# Minibinder mutants against a bacterial DUF5615 domain-containing protein

Target sequence: MARLYADEMFPQKVSELLRTMGHDVLTVQEAGNANLGIPDDEVLAFAIADNRTVITLNRQDFIKLHRSSPKHLGIIVCTNDTDRFRMATRINEAINQEESLIGNLIRIVRPTS

Starting binder: SKKKRARALLARLKFFIERFLKSELPDERAAFEFIMDVFLSSLAKILGKRRVEDLRRRFEAFVRRIEGKNAKKSEYARFWDEFEKAARRLINQ

Here is the predicted structure of the unmutated complex.
Amino acid sequence: MARLYADEMFPQKVSELLRTMGHDVLTVQEAGNANLGIPDDEVLAFAIADNRTVITLNRQDFIKLHRSSPKHLGIIVCTNDTDRFRMATRINEAINQEESLIGNLIRIVRPTS
Amino acid sequence: SKKKRARALLARLKFFIERFLKSELPDERAAFEFIMDVFLSSLAKILGKRRVEDLRRRFEAFVRRIEGKNAKKSEYARFWDEFEKAARRLINQ
Repeated sequence: MARLYADEMFPQKVSELLRTMGHDVLTVQEAGNANLGIPDDEVLAFAIADNRTVITLNRQDFIKLHRSSPKHLGIIVCTNDTDRFRMATRINEAINQEESLIGNLIRIVRPTS
Repeated sequence: SKKKRARALLARLKFFIERFLKSELPDERAAFEFIMDVFLSSLAKILGKRRVEDLRRRFEAFVRRIEGKNAKKSEYARFWDEFEKAARRLINQ
């Protein structure tokens, strides 16, 4: 079970599926941070303040944040996958393979075929 | 205006710090440092690095003071109270 923070563009259906798999998912909308133009580094800061791993489709900006400082509670960057169940399953499997998400950048890439 | 943007930024930082003070975190010092560094960098973009130097020195001094210790949340809260006052004075100049 992981505590996740889903940024504004993350697919709502995938968040719902992750919850059914036992994860505690908070969305930017639910935290009251939507539509405020909050920069990505502040999104990560909020996740850290609330003991959460960021999960996002915004791969490049969050990879850059990780490279500048790995002192976060985890970042999961995903490519968009229209098969929402497959996407959620791959995320769940990746979380379960890690002993800890702290300081880790995890990349979830949809299958090429 | 710069003052308006700086006040909004301080309000967001205060909200994040209040969450930090209530959270149980695996590395509270690292979390605090990340949050503060993000906001000090943003404040410097609004007001300029020279104006923000005193606030950054206050933060860095606190970090050095708690280095190698398991600082209690009350120590972070006490620092925050002093830091917030100094930040408000700076912004209102």

All structures, gains, losses and neutral effects described here are computational estimates, not measurements.

## The two helices and their connecting loop

The first mutant combines Phe34Tyr and Ile35Ala in binder helix 2. Phe34 rests against target Leu44, Ala45 and Ile48, and Ile35 against target Ala49. The pair is flagged as predicted to bind far more loosely than its parent, the starting binder. No reliable pose emerges. A hydroxyl and a shortened side chain may both spoil hydrophobic packing, but their effects are not separated.

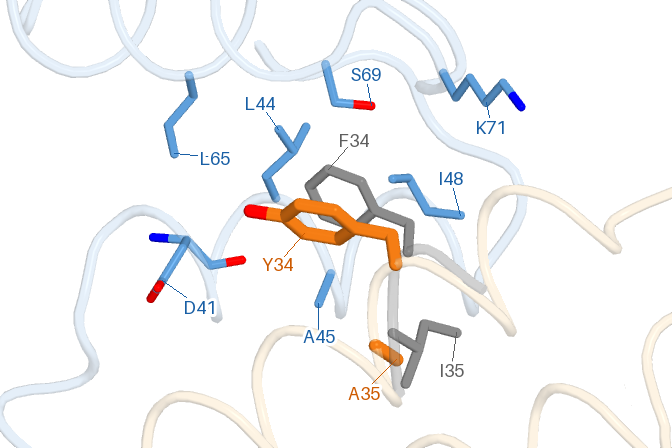
Phe34Tyr and Ile35Ala on the parent's pose, with old side chains gray, new ones orange, and target residues, including Leu44, Ala45 and Ile48, blue. In every panel, a dashed line is a polar contact in that particular model; some don't hold up in repeat predictions, and the text doesn't count them.

Arg12Lys and Glu24Val alter a helix 1 arginine salt-bridged to target Glu42 and a loop residue whose backbone hydrogen-bonds to target Asn51. For this mutant, modelled binding is much worse. Its placement is uncertain. Lysine may not reproduce arginine's reach, or valine may distort the loop.

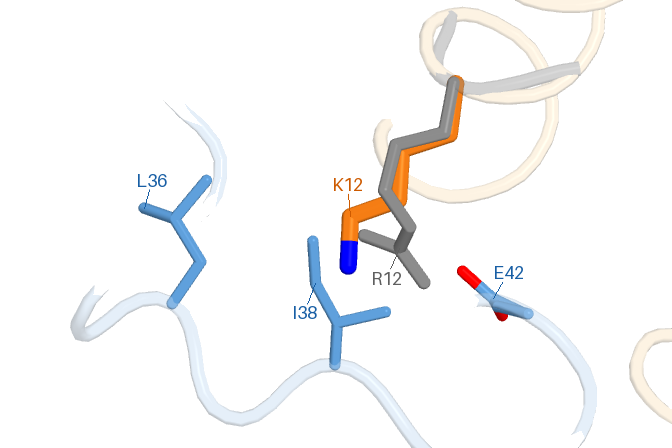
Arg12Lys on the parent's pose, near target Leu36, Ile38 and Glu42.

Ser42Arg replaces a helix 2 serine that only grazes target Glu42. Relative to the parent, it makes a better predicted binder and is carried forward. The arginine lies against target Pro39 and Glu42 and forms salt bridges with Asp41 and Glu42, so complementing this acidic patch probably helps.

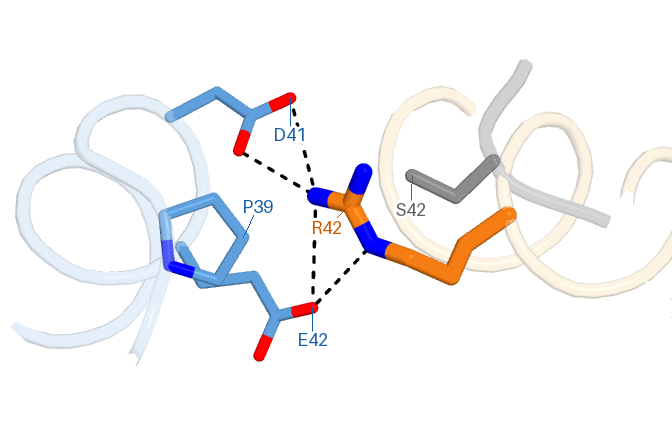
Ser42Arg beside target Pro39, Asp41 and Glu42.

Arg19Lys changes a helix 1 residue that contacts target Phe46, Ala49 and Asp50, forming a salt bridge with the last. Placed in the parent, it shifts computed binding unfavorably. Lysine keeps all those interactions, so the contacts do not explain the loss.

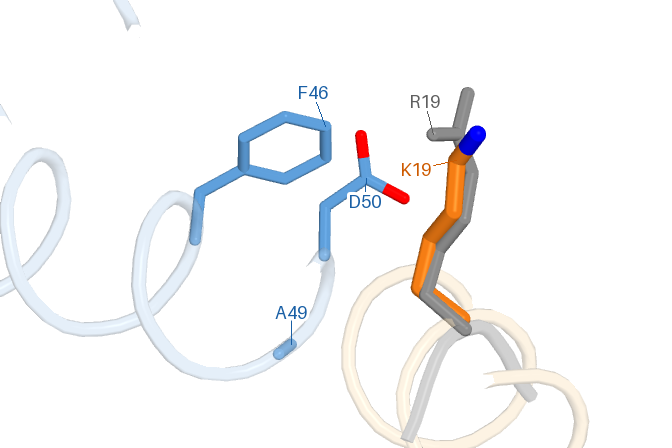
Arg19Lys beside target Phe46, Ala49 and Asp50.

Phe16Tyr comes with Ala31Glu. Binder Phe16 sits against target Glu42, Ala45 and Phe46, while Ala31 brushes target Ile48. Together they yield a binder expected to be far looser. The complex has no dependable pose. A charge beside hydrophobic Ile48 may be costly, though this mutant cannot assign the loss to either mutation.

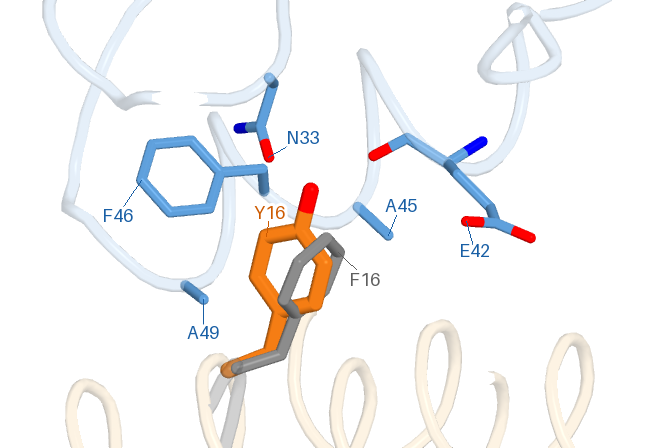
Phe16Tyr on the parent's pose, near target Glu42, Ala45 and Phe46.

Phe34Arg removes the binder ring that covers target Leu44, Ala45 and Ile48. The prediction flags it as far looser than the parent. No convincing pose remains, likely because a flexible, charged side chain is a poor cover for this nonpolar patch.

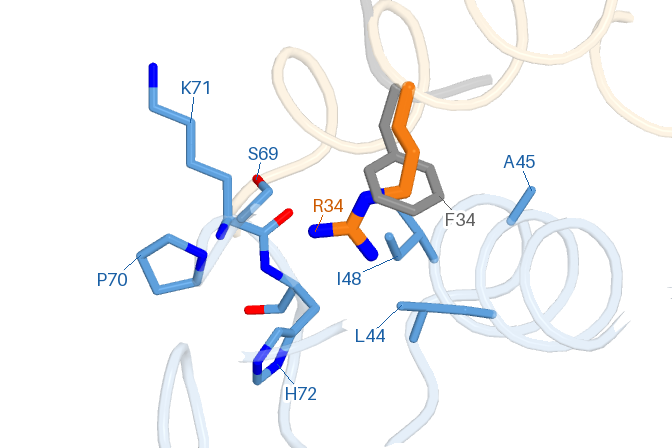
Phe34Arg on the parent's pose, near target Leu44, Ala45 and Ile48.

## Along the target helix, from Asp41 to Asp50

Arg19Phe puts a ring where the binder meets target Phe46, Ala49 and Asp50. For this mutant, the interface is predicted to bind much worse. Phe19 finds no lasting contact, and the binder shifts: its Phe15 and Phe16 leave target Phe46, its Ser23 loses a hydrogen bond to the backbone of target Ala49, and its Leu25 moves onto both target residues. The rigid ring may be too bulky here.

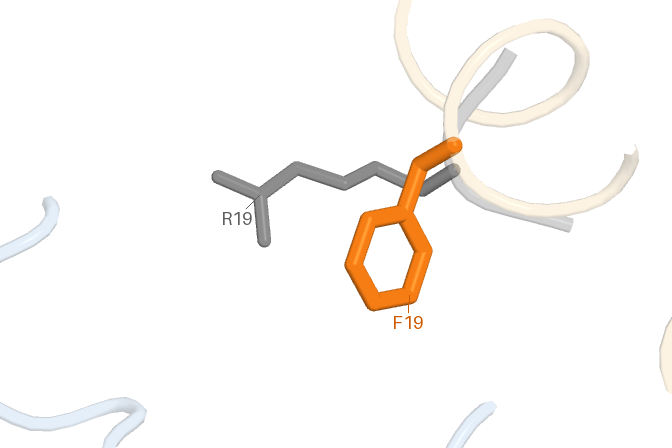
Arg19Phe with the parent laid onto the new pose, and no target residue close enough to draw.

Val38Gln lengthens a helix 2 side chain that leans on target Asp41. Relative to the parent, it makes a far poorer predicted binder. The mutant cannot be placed reliably, which suggests that compact valine fits where a longer polar side chain does not.

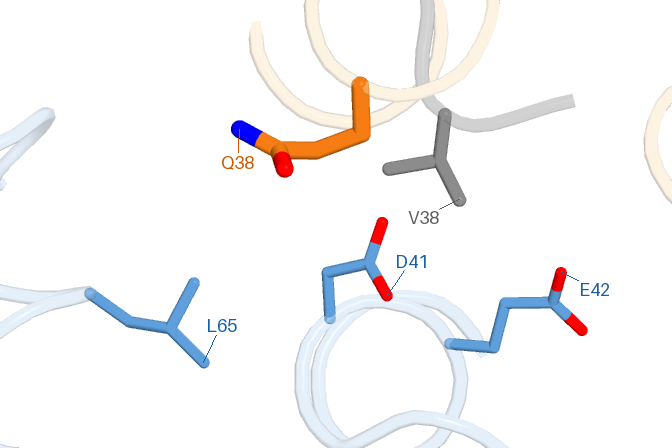
Val38Gln near target Asp41, Glu42 and Leu65.

Phe15Val shrinks a helix 1 residue touching target Phe46. Placed in the parent, it leaves computed binding about where it was and is not kept. Valine makes no steady contact with the target, so the original ring's contact appears dispensable.

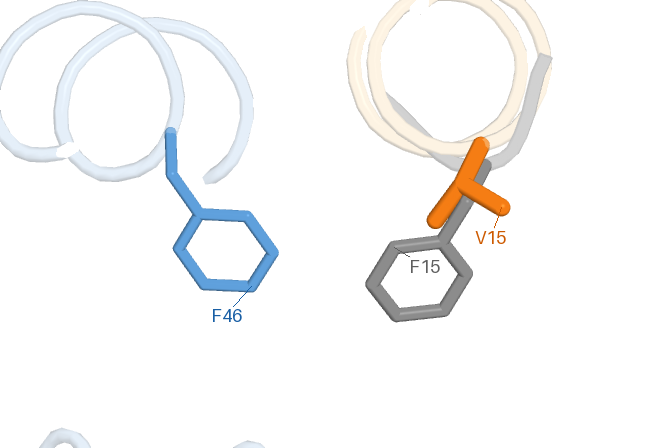
Phe15Val near target Phe46.

Arg19Thr shortens the binder side chain that lies over target Phe46 and Ala49 and pairs with Asp50. It yields a much tighter predicted binder, which becomes the parent and retains Arg42. Threonine touches all three target residues without the salt bridge. A compact side chain may fill this site without the flexibility of arginine and lysine or the bulk of phenylalanine.

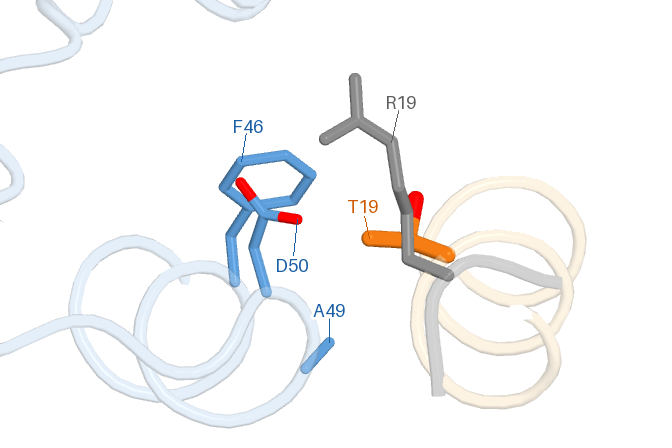
Arg19Thr beside target Phe46, Ala49 and Asp50.

## Around the target's acidic pair, Asp41 and Glu42

Leu9Gln changes a helix 1 residue in only glancing contact with target Glu42. It is flagged as far looser in predicted binding. Gln9 has no stable target contact, and the pose moves: binder Arg12 switches its salt bridge from target Glu42 to Asp41, while binder Phe15 and Phe16 lose target Phe46. Leucine may matter indirectly, by helping to position its helix.

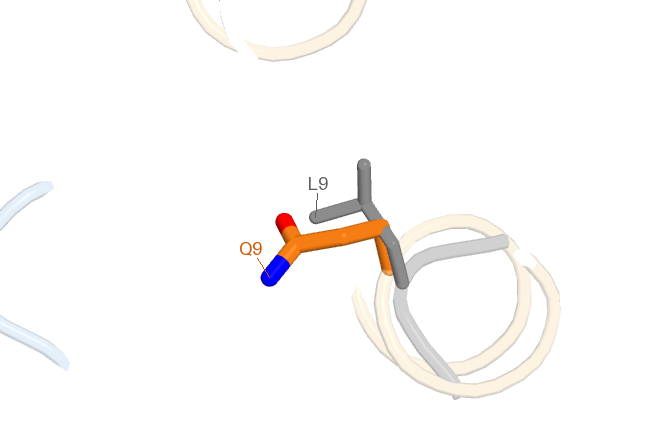
Leu9Gln with the parent laid onto the new pose, and no target residue within drawing range.

Val38Arg brings a positive charge to the binder position resting on target Asp41. For this mutant, modelled binding is much worse. Arginine forms a salt bridge with Asp41 and reaches target Leu65, but the binder shifts, and its Phe15, Phe16 and Thr19 all leave target Phe46. As with glutamine, excess length is the likely problem.

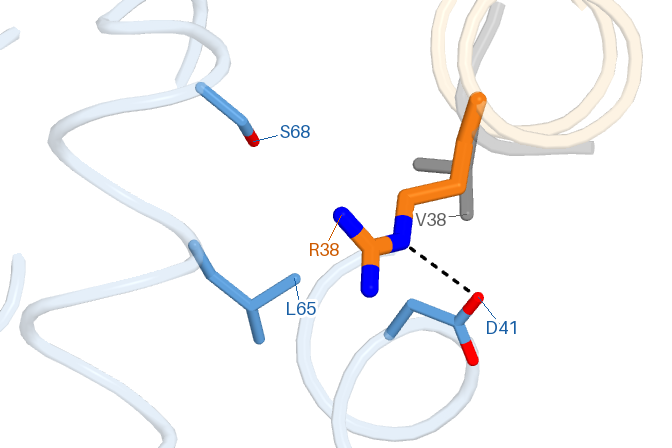
Val38Arg near target Asp41, Leu65 and Ser68, with the parent laid onto the new pose.

Phe15Ile and Phe39Asp replace binder rings touching target Phe46 and Glu42, respectively. Relative to the parent, they make a far poorer predicted binder. Ile15 holds no target contact, Asp39 sits near the like charge of target Asp41, and binder Phe16 and Thr19 slide off target Phe46. Since valine is tolerated at position 15, the aspartate is the likelier cause, although it is not tested alone.

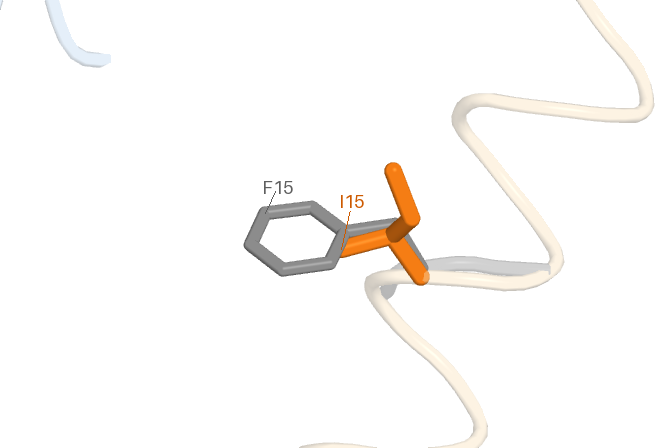
Phe15Ile with the parent laid onto the new pose, and no target residue near enough to show.

Phe16Tyr is next paired with Arg42Leu. Binder Phe16 contacts target Glu42, Ala45 and Phe46, while binder Arg42 touches target Pro39 and bridges the acidic pair. Placed in the parent, they leave expected binding essentially unchanged and are not kept. Tyr16 hydrogen-bonds to target Glu42 but loses Ala45, and Leu42 keeps the packing without the salt bridges. On target Glu42, binder Val38 replaces Phe39. Gains and losses may cancel.

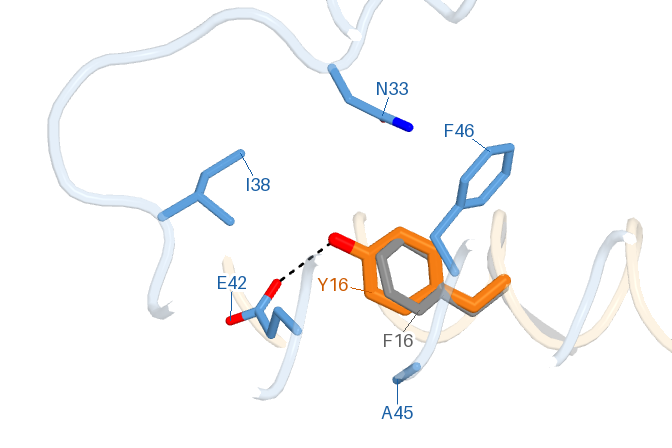
Phe16Tyr near target Ile38, Glu42, Ala45 and Phe46.

Arg12His replaces the helix 1 arginine paired with target Glu42. It yields a binder computed to be far looser. No trustworthy pose is found. Histidine is shorter and mostly uncharged, so it probably cannot sustain the salt bridge.

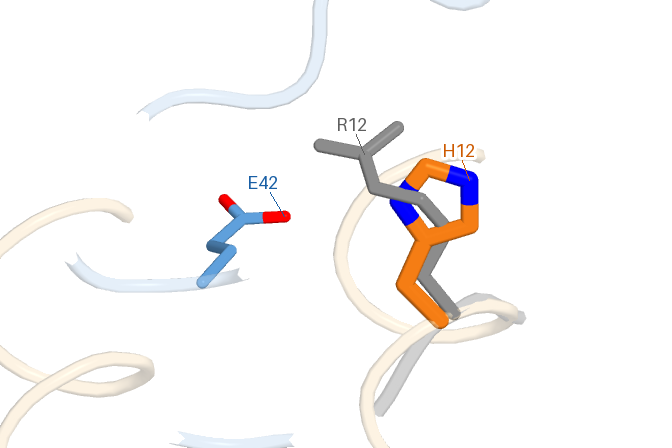
Arg12His near target Glu42.

Phe16Tyr and Arg42Ser change the binder ring lying on target Glu42, Ala45 and Phe46 and the arginine bridging target Asp41 and Glu42. The pair is flagged as tighter than the parent in predicted binding, and both mutations are kept. Tyr16 preserves all three contacts and adds a hydrogen bond to the backbone of Glu42. The restored Ser42 only skims that glutamate, which binder Val38 now also touches. Tyrosine's hydrogen bond plausibly outweighs the lost salt bridges, but Phe16Tyr is never tested alone.

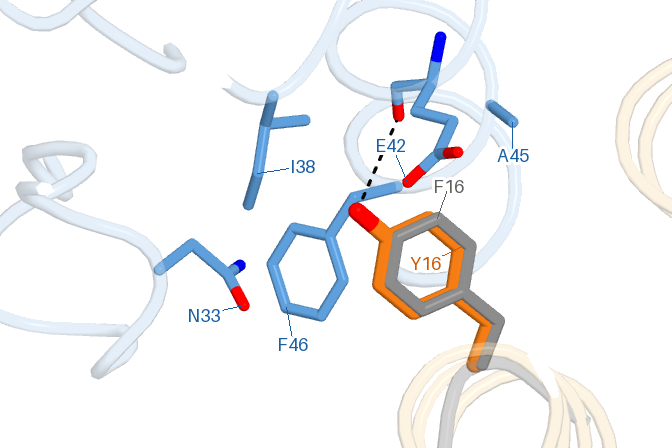
Phe16Tyr among target Asn33, Ile38, Glu42, Ala45 and Phe46.

## The whole interface

This last mutant is the best overall. It differs from the start by Phe16Tyr and Arg19Thr and is predicted to bind far better, with a confidently modelled interface.

Final binder: SKKKRARALLARLKFYIETFLKSELPDERAAFEFIMDVFLSSLAKILGKRRVEDLRRRFEAFVRRIEGKNAKKSEYARFWDEFEKAARRLINQ

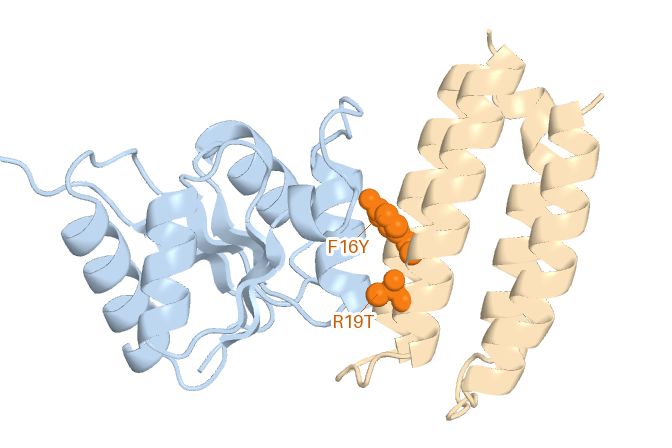
The final complex, with the target pale blue, the binder pale orange, and the Phe16Tyr and Arg19Thr side chains as orange spheres.

The predictions favor a binder that fits closely along the target helix from Asp41 to Asp50. On binder helix 1, that means arginine at 12 for target Glu42, an aromatic ring at 16 over target Ala45 and Phe46, compact threonine at 19, and a supporting leucine at 9. Position 15 tolerates valine.

On binder helix 2, they favor phenylalanine at 34 for the nonpolar patch and small valine at 38. Ile35 and Phe39 are worth retaining, though that evidence comes from double mutants. At position 42, arginine beats serine alongside Phe16, while serine fares better than leucine alongside Tyr16. The best model also keeps the binder loop's hydrogen bonds to target Ala49 and Asn51.

The predictions disfavor histidine at binder position 12, lysine or phenylalanine at 19, glutamine at 9, arginine at 34, long side chains at 38 and probably acids at 31 or 39. An added salt bridge is not expected to pay off if it pulls the binder away from target Phe46.